The target was the phosphocarrier protein HPr from an unclassified member of the Porticoccaceae.

Target sequence: MIYCQLDIINKLGLHARAATKLASTAGRFGCTIRTGKQEPLVDAKSVMSLMLMAASKGTSLVFEFDGEDEQEAQAAISELLADYFGEDE

Starting nanobody (numbered sequentially along the chain): QLQLVESGGGLVQPGGSLRLSCEASGFTFSDYAMGWYRQAPGKQRELVAFIDDAGTPDYADSVKGRFTISRDNAKNTVYLQMNSLRPEDTAIYYCAANDMDSPFSDPYWGKGTPVTVSS

Modelled complex:
Amino acid sequence: MIYCQLDIINKLGLHARAATKLASTAGRFGCTIRTGKQEPLVDAKSVMSLMLMAASKGTSLVFEFDGEDEQEAQAAISELLADYFGEDE
Amino acid sequence: QLQLVESGGGLVQPGGSLRLSCEASGFTFSDYAMGWYRQAPGKQRELVAFIDDAGTPDYADSVKGRFTISRDNAKNTVYLQMNSLRPEDTAIYYCAANDMDSPFSDPYWGKGTPVTVSS
Repeated sequence: MIYCQLDIINKLGLHARAATKLASTAGRFGCTIRTGKQEPLVDAKSVMSLMLMAASKGTSLVFEFDGEDEQEAQAAISELLADYFGEDE
Repeated sequence: QLQLVESGGGLVQPGGSLRLSCEASGFTFSDYAMGWYRQAPGKQRELVAFIDDAGTPDYADSVKGRFTISRDNAKNTVYLQMNSLRPEDTAIYYCAANDMDSPFSDPYWGKGTPVTVSS
């Protein structure tokens, strides 16, 4: 199990396109991935759950990774968020 | 201007089926994520089903396996097929449109279509 905090740094925050990219990235991995501003954490593989958090730029999200590929999942998701979800800003 | 018009609601017996439709106008439909929300009396509006611009669906746990969201971009229409309906599905159902590139908290709403599941 890996437990960390990652920041939302892109201008639009965790909007529909960003949430889709996050859920798609999380879905590549078999481990359980949960996230949220605080408990209870939600399934990071669900676009619906991610959008409902309404996480804006500057929000710090807790991530929990639990499974055989948990290290690879953390690296991929950390890179996605640090890359502004692939957005120019 | 953007408009969303829901239809297909009504009164149905438990175990029955309904198909909701939402016809959209005033925007490039294929660029939007579409969703169905519902609001029961005295409760907050909840997201029931979501479909992104690529056609990938997601559902609330309470309706998985019973409800199916789909979209027809040629007709600017999103559908919700509701099967095995239960009394707890009674609510006003709202169509919603989210620009893929704007904050989620800023959806466009339809006016709603009521669904009552009762004997």

All structures and changes in binding described here were computed, and none was measured.

The first mutant, D53Y/D58Y, replaced two aspartates in the binder's CDR2. D53 had formed a salt bridge with target R17, while D58 had hydrogen-bonded to target S46 and the backbone of V47 and M48, also resting against M48. The pair was predicted to weaken binding, so the starting design remained the parent. No reliable pose emerged, and either lost carboxylate could have been responsible.

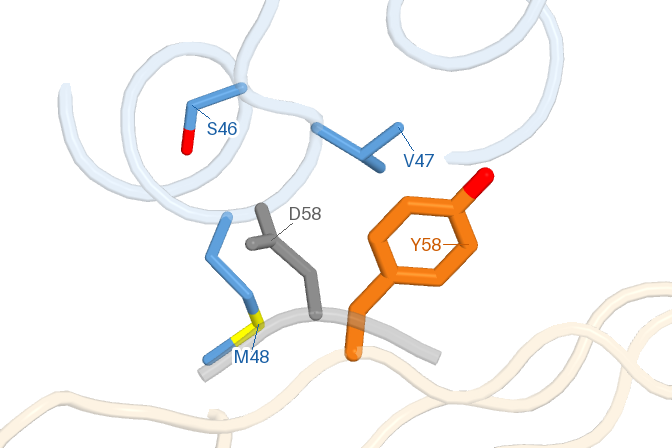
D58Y beside target S46, V47 and M48, with the old side chain gray, the new one orange and target residues blue. In every panel, a dashed line is a polar contact in that particular model; some don't hold up in repeat predictions, and the text doesn't count them.

D58I changed only the aspartate facing target S46, V47 and M48. It was predicted to weaken binding. The mutant could not be placed with confidence, but an isoleucine side chain accepts no hydrogen bonds and probably left these polar groups unsatisfied.

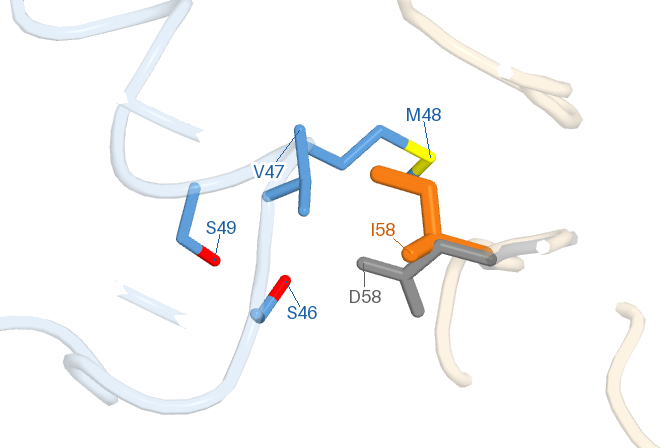
D58I overlaid on the parent's pose, near target S46 to S49.

In CDR3, M100L replaced a methionine that lay against target A16 and R17 and shared a backbone hydrogen bond with R17. Weaker binding was predicted, with no dependable pose. Leucine is also hydrophobic, so its shorter, branched shape may have been the difficulty.

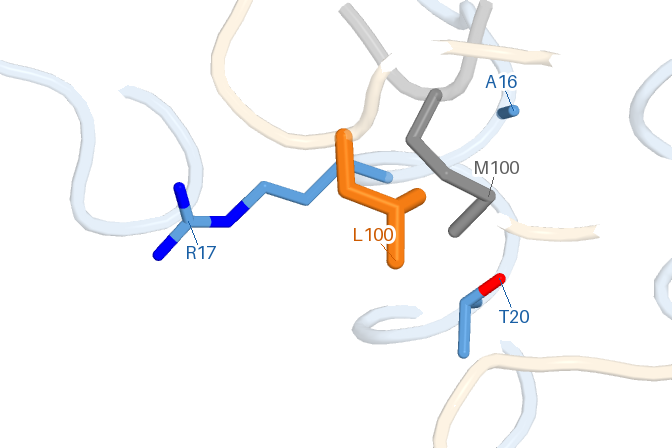
M100L with target A16, R17 and T20.

S102G/P107K altered two CDR3 residues: S102 had grazed target H15 and A16, and P107 had made no lasting contact. This mutant was predicted to strengthen binding and became the parent. G102 only brushed target L12 and H15, and K107 found no steady partner. Binder D101 kept its salt bridge to target R17 but no longer packed against it or sat near target E87, and binder F104 lost contact with target L52. Less repulsion from E87 or a more adaptable loop may have helped, though neither mutation could be credited alone.

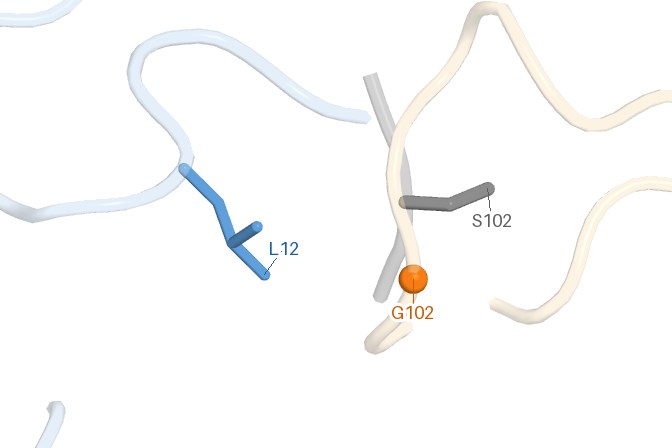
S102G near target L12.

Y59I/M100S combined a change at a CDR2 tyrosine that skimmed target M48 with one at the methionine against target A16 and R17. The prediction was a large weakening of binding, and the binder's placement became uncertain. Serine would supply little of methionine's packing, a plausible cause, although Y59I may have contributed.

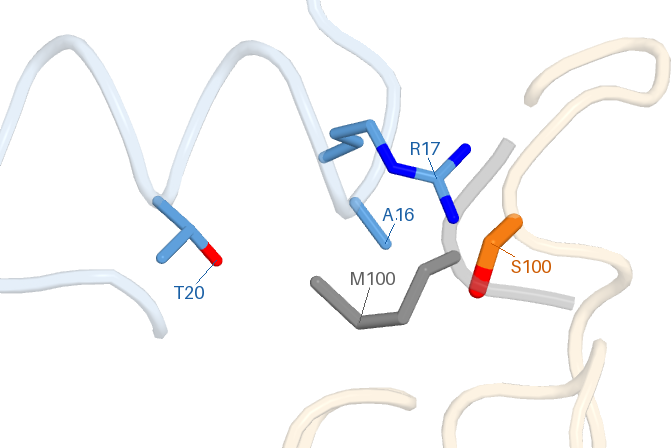
M100S with target A16, R17 and T20.

Next came F50L/P103V. F50 in CDR2 had covered target V47, M48 and M51, and P103 in CDR3 had leaned on target L12. Binding was predicted to weaken sharply. With no trustworthy pose, poorer coverage of the hydrophobic patch could not be distinguished from loss of proline's restraint on the loop.

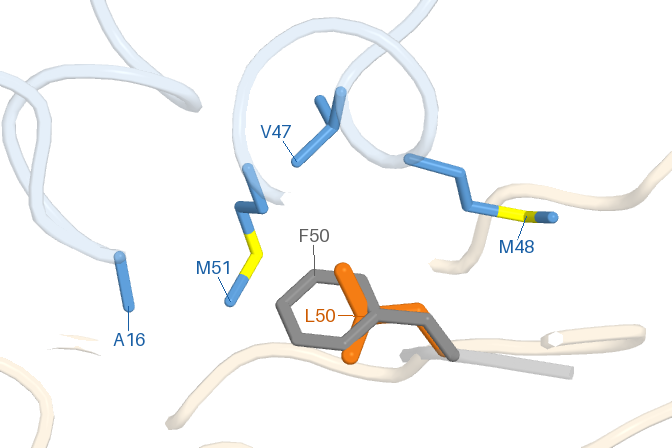
F50L facing target A16, V47, M48 and M51.

D52N neutralized a CDR2 aspartate that only just reached target T20. The mutation was predicted to weaken binding and left the pose unresolved. So marginal a contact did not explain the result.

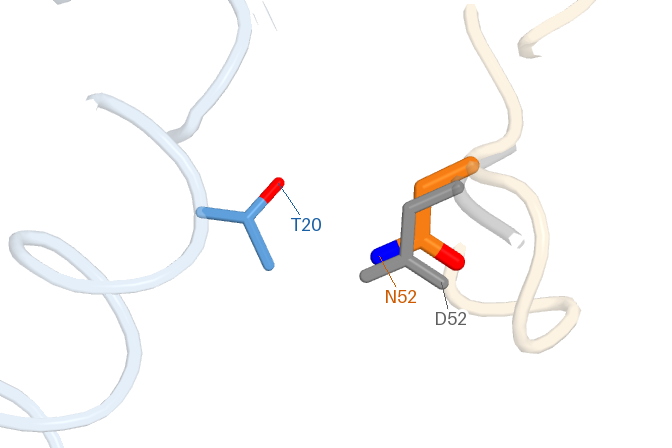
D52N beside target T20.

F50Y added a hydroxyl to the ring lying on target V47, M48 and M51. Predicted binding was essentially unchanged, and the parent was kept. Tyrosine touched the same residues, suggesting that the ring did the work and the hydroxyl was merely tolerated.

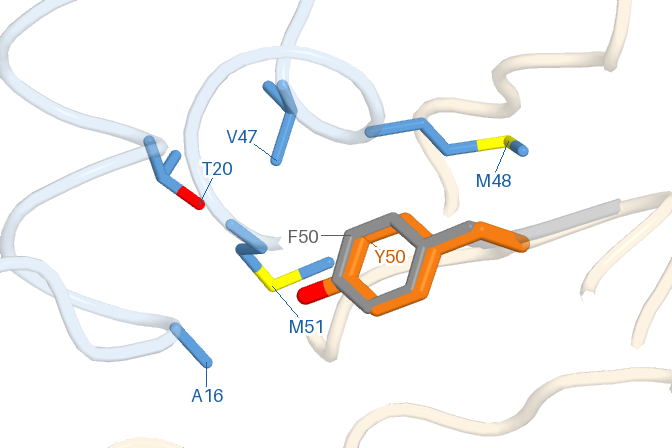
F50Y among target A16, T20, V47, M48 and M51.

F50I/Y59E replaced that same ring along with the tyrosine at the edge of target M48. Together they were predicted to weaken binding. I50 retained target M51 but lost V47 and M48, E59 still only skimmed M48, and binder D101 regained packing against target R17. Isoleucine probably lacked the reach to span the patch, though the added charge at 59 was not tested separately.

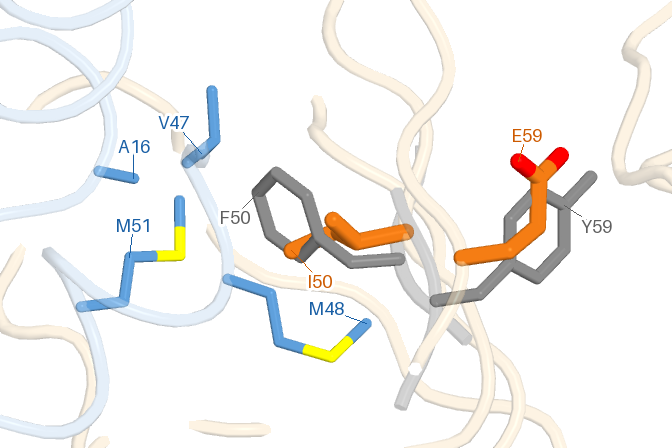
F50I/Y59E with target A16, V47, M48 and M51.

Y59M/D101W changed the tyrosine near target M48 and the CDR3 aspartate paired with target R17. Much weaker binding was predicted, without a credible pose. Loss of the salt bridge seemed the likelier cause, given how little Y59 touched.

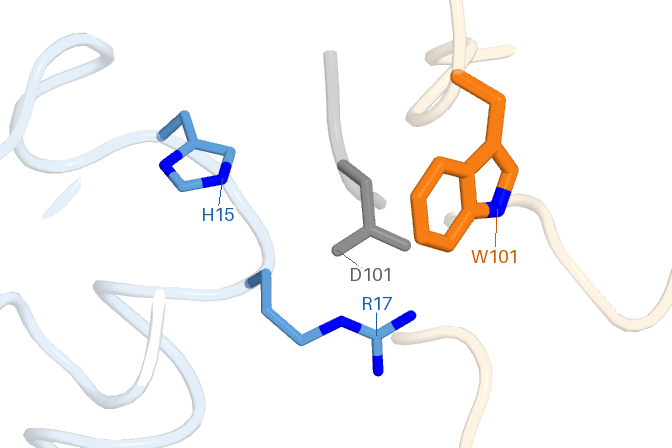
D101W overlaid on the parent's pose, near target H15 and R17.

D101W was then made alone, again replacing that partner of target R17. It was predicted to weaken binding greatly, so it needed no help from Y59M to do so. The pose was again uncertain, and either the missing charge or the bulky indole could have been to blame.

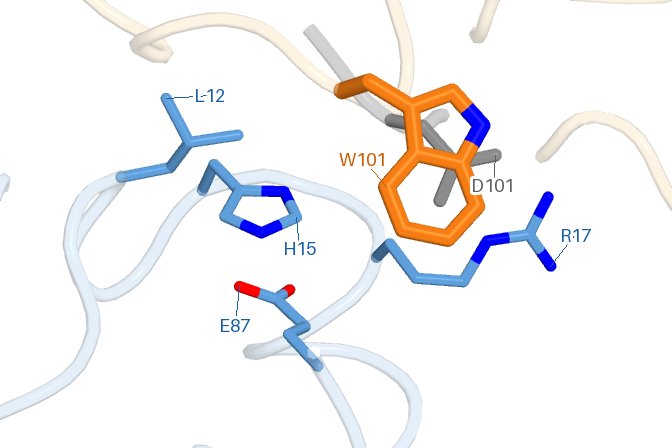
D101W with target L12, H15, R17 and E87.

D53Y exchanged the binder's other salt-bridging partner of target R17 for a neutral aromatic residue. Predicted binding weakened steeply. No clear pose was available, but together with D101W this suggested that the arginine was best served by an acid from each of CDR2 and CDR3.

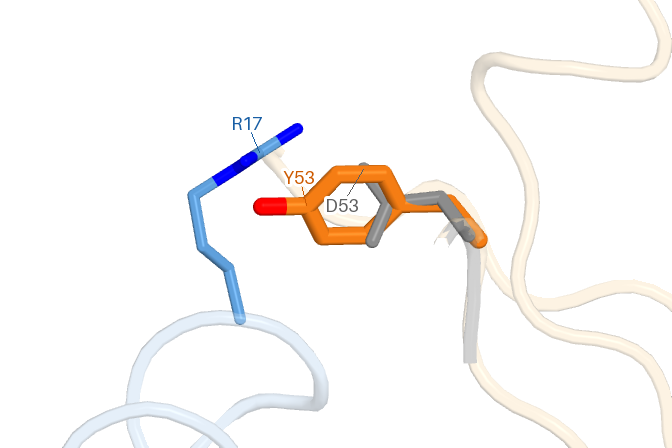
D53Y beside target R17.

F50M/D58E replaced the ring over target V47, M48 and M51 and lengthened the acid bonded to target S46 and the adjoining backbone. The combination was predicted to strengthen binding and was carried forward. M50 covered the same patch, while E58 hydrogen-bonded to target S46 and the V47 backbone and packed against S46 and M48. In CDR3, N98 gained contact with target M51 as F104 lost it, and M100 and G102 gained backbone hydrogen bonds to target H15. The two flexible side chains may have let the binder settle more favorably, but their contributions were not separated.

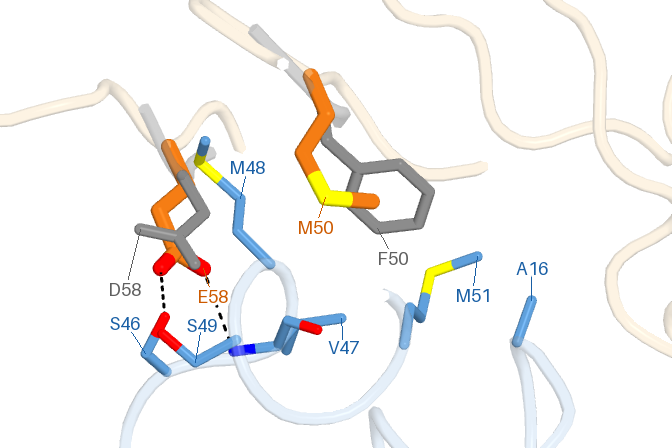
F50M/D58E with target A16, S46 to S49 and M51.

F104I changed a CDR3 phenylalanine that, in this parent, rested on target A54. Stronger binding was predicted, making this mutant the new parent. I104 kept target A54 and also reached G13, L14 and H15. The compact, branched side chain apparently fitted between these target loops better than the flat ring had.

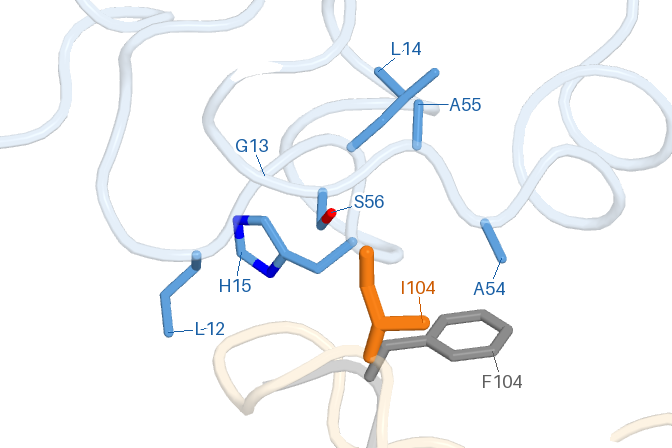
F104I with target L12 to H15, A54, A55 and S56.

E58F/I104L replaced the glutamate, now bonded to target S46 and the backbone of both V47 and M48, and the isoleucine against target G13, L14, H15 and A54. This was predicted to weaken binding severely, and no pose could be trusted. Phenylalanine could not have made the glutamate's hydrogen bonds, which offered a likely reason; the effect of leucine remained unknown.

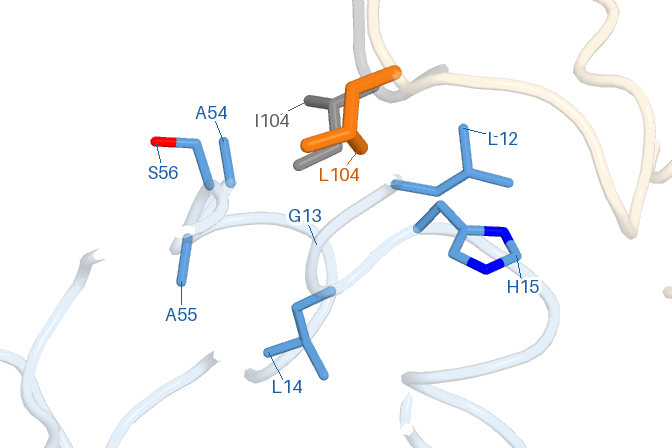
I104L with target L12 to H15, A54, A55 and S56.

In E58Y/P103Q, the same hydrogen-bonding glutamate changed together with the proline on target L12. Binding was predicted to be far weaker, with the geometry unresolved. The result matched earlier mutants lacking a carboxylate at binder position 58, although removing the proline might also have loosened CDR3.

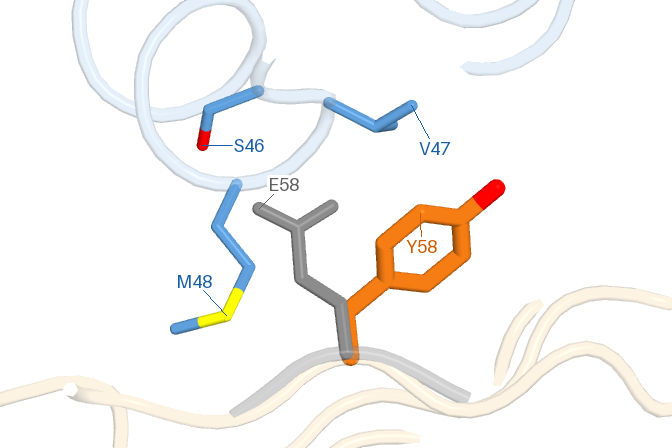
E58Y overlaid on the parent's pose, near target S46, V47 and M48.

E58D/G102A shortened the acid at target S46 and added a methyl group to the glycine whose backbone bonded to target H15. The pair was predicted to weaken binding substantially. D58 preserved the hydrogen bonds to target S46, V47 and M48, but A102 only grazed target H15. Binder M100 lost its bond to H15, N98 left target M51, and I104 gave up target L14 while gaining M51. Because the losses clustered in CDR3, alanine may have disturbed a conformation open to glycine, though the shorter acid could also have shifted the binder.

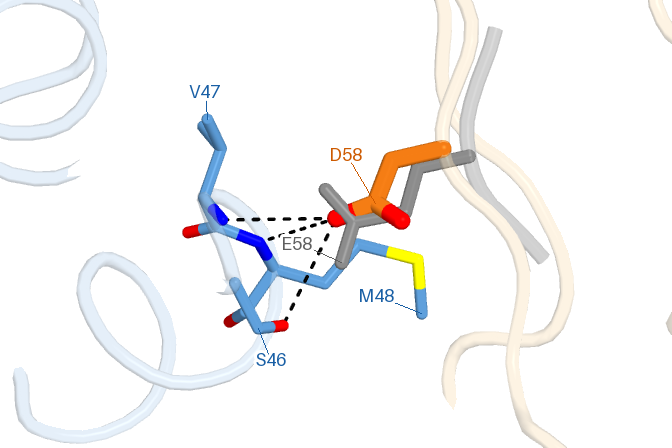
E58D with target S46, V47 and M48.

The best design overall was the F104I mutant, carrying F50M/D58E/S102G/F104I/P107K relative to the start. It was predicted to bind much more strongly than the starting nanobody, with moderate confidence in the modelled interface.

Its sequence: QLQLVESGGGLVQPGGSLRLSCEASGFTFSDYAMGWYRQAPGKQRELVAMIDDAGTPEYADSVKGRFTISRDNAKNTVYLQMNSLRPEDTAIYYCAANDMDGPISDKYWGKGTPVTVSS

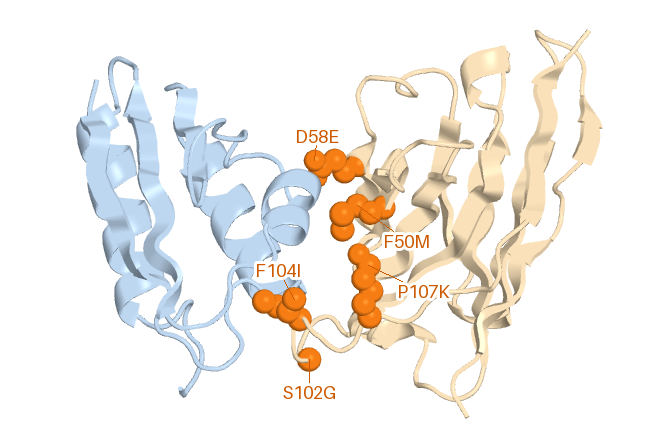
The whole final complex, with the target pale blue, the binder pale orange and side chains differing from the start as orange spheres.

The predictions favored a binder with acids at three positions: D53 and D101 for target R17, and a carboxylate at 58 for target S46 and the V47 and M48 backbone, best as glutamate in combination with M50. The target's V47, M48 and M51 patch suited methionine or an aromatic ring at binder position 50, supported by framework L47 on target M48 and L52 and by binder N98 on target M51. In CDR3, the favored arrangement placed M100 against target A16 and R17, G102 beside target H15, P103 on target L12, and I104 between the target loops bearing L14 and A54.

The predictions argued against aromatic or aliphatic replacements for the three acids, and against D52N and M100L. Leucine or isoleucine at binder position 50, serine at 100, alanine at 102 and replacements for P103 also appeared only in mutants with weaker predicted binding, but always with a second mutation, so the case against them was less certain.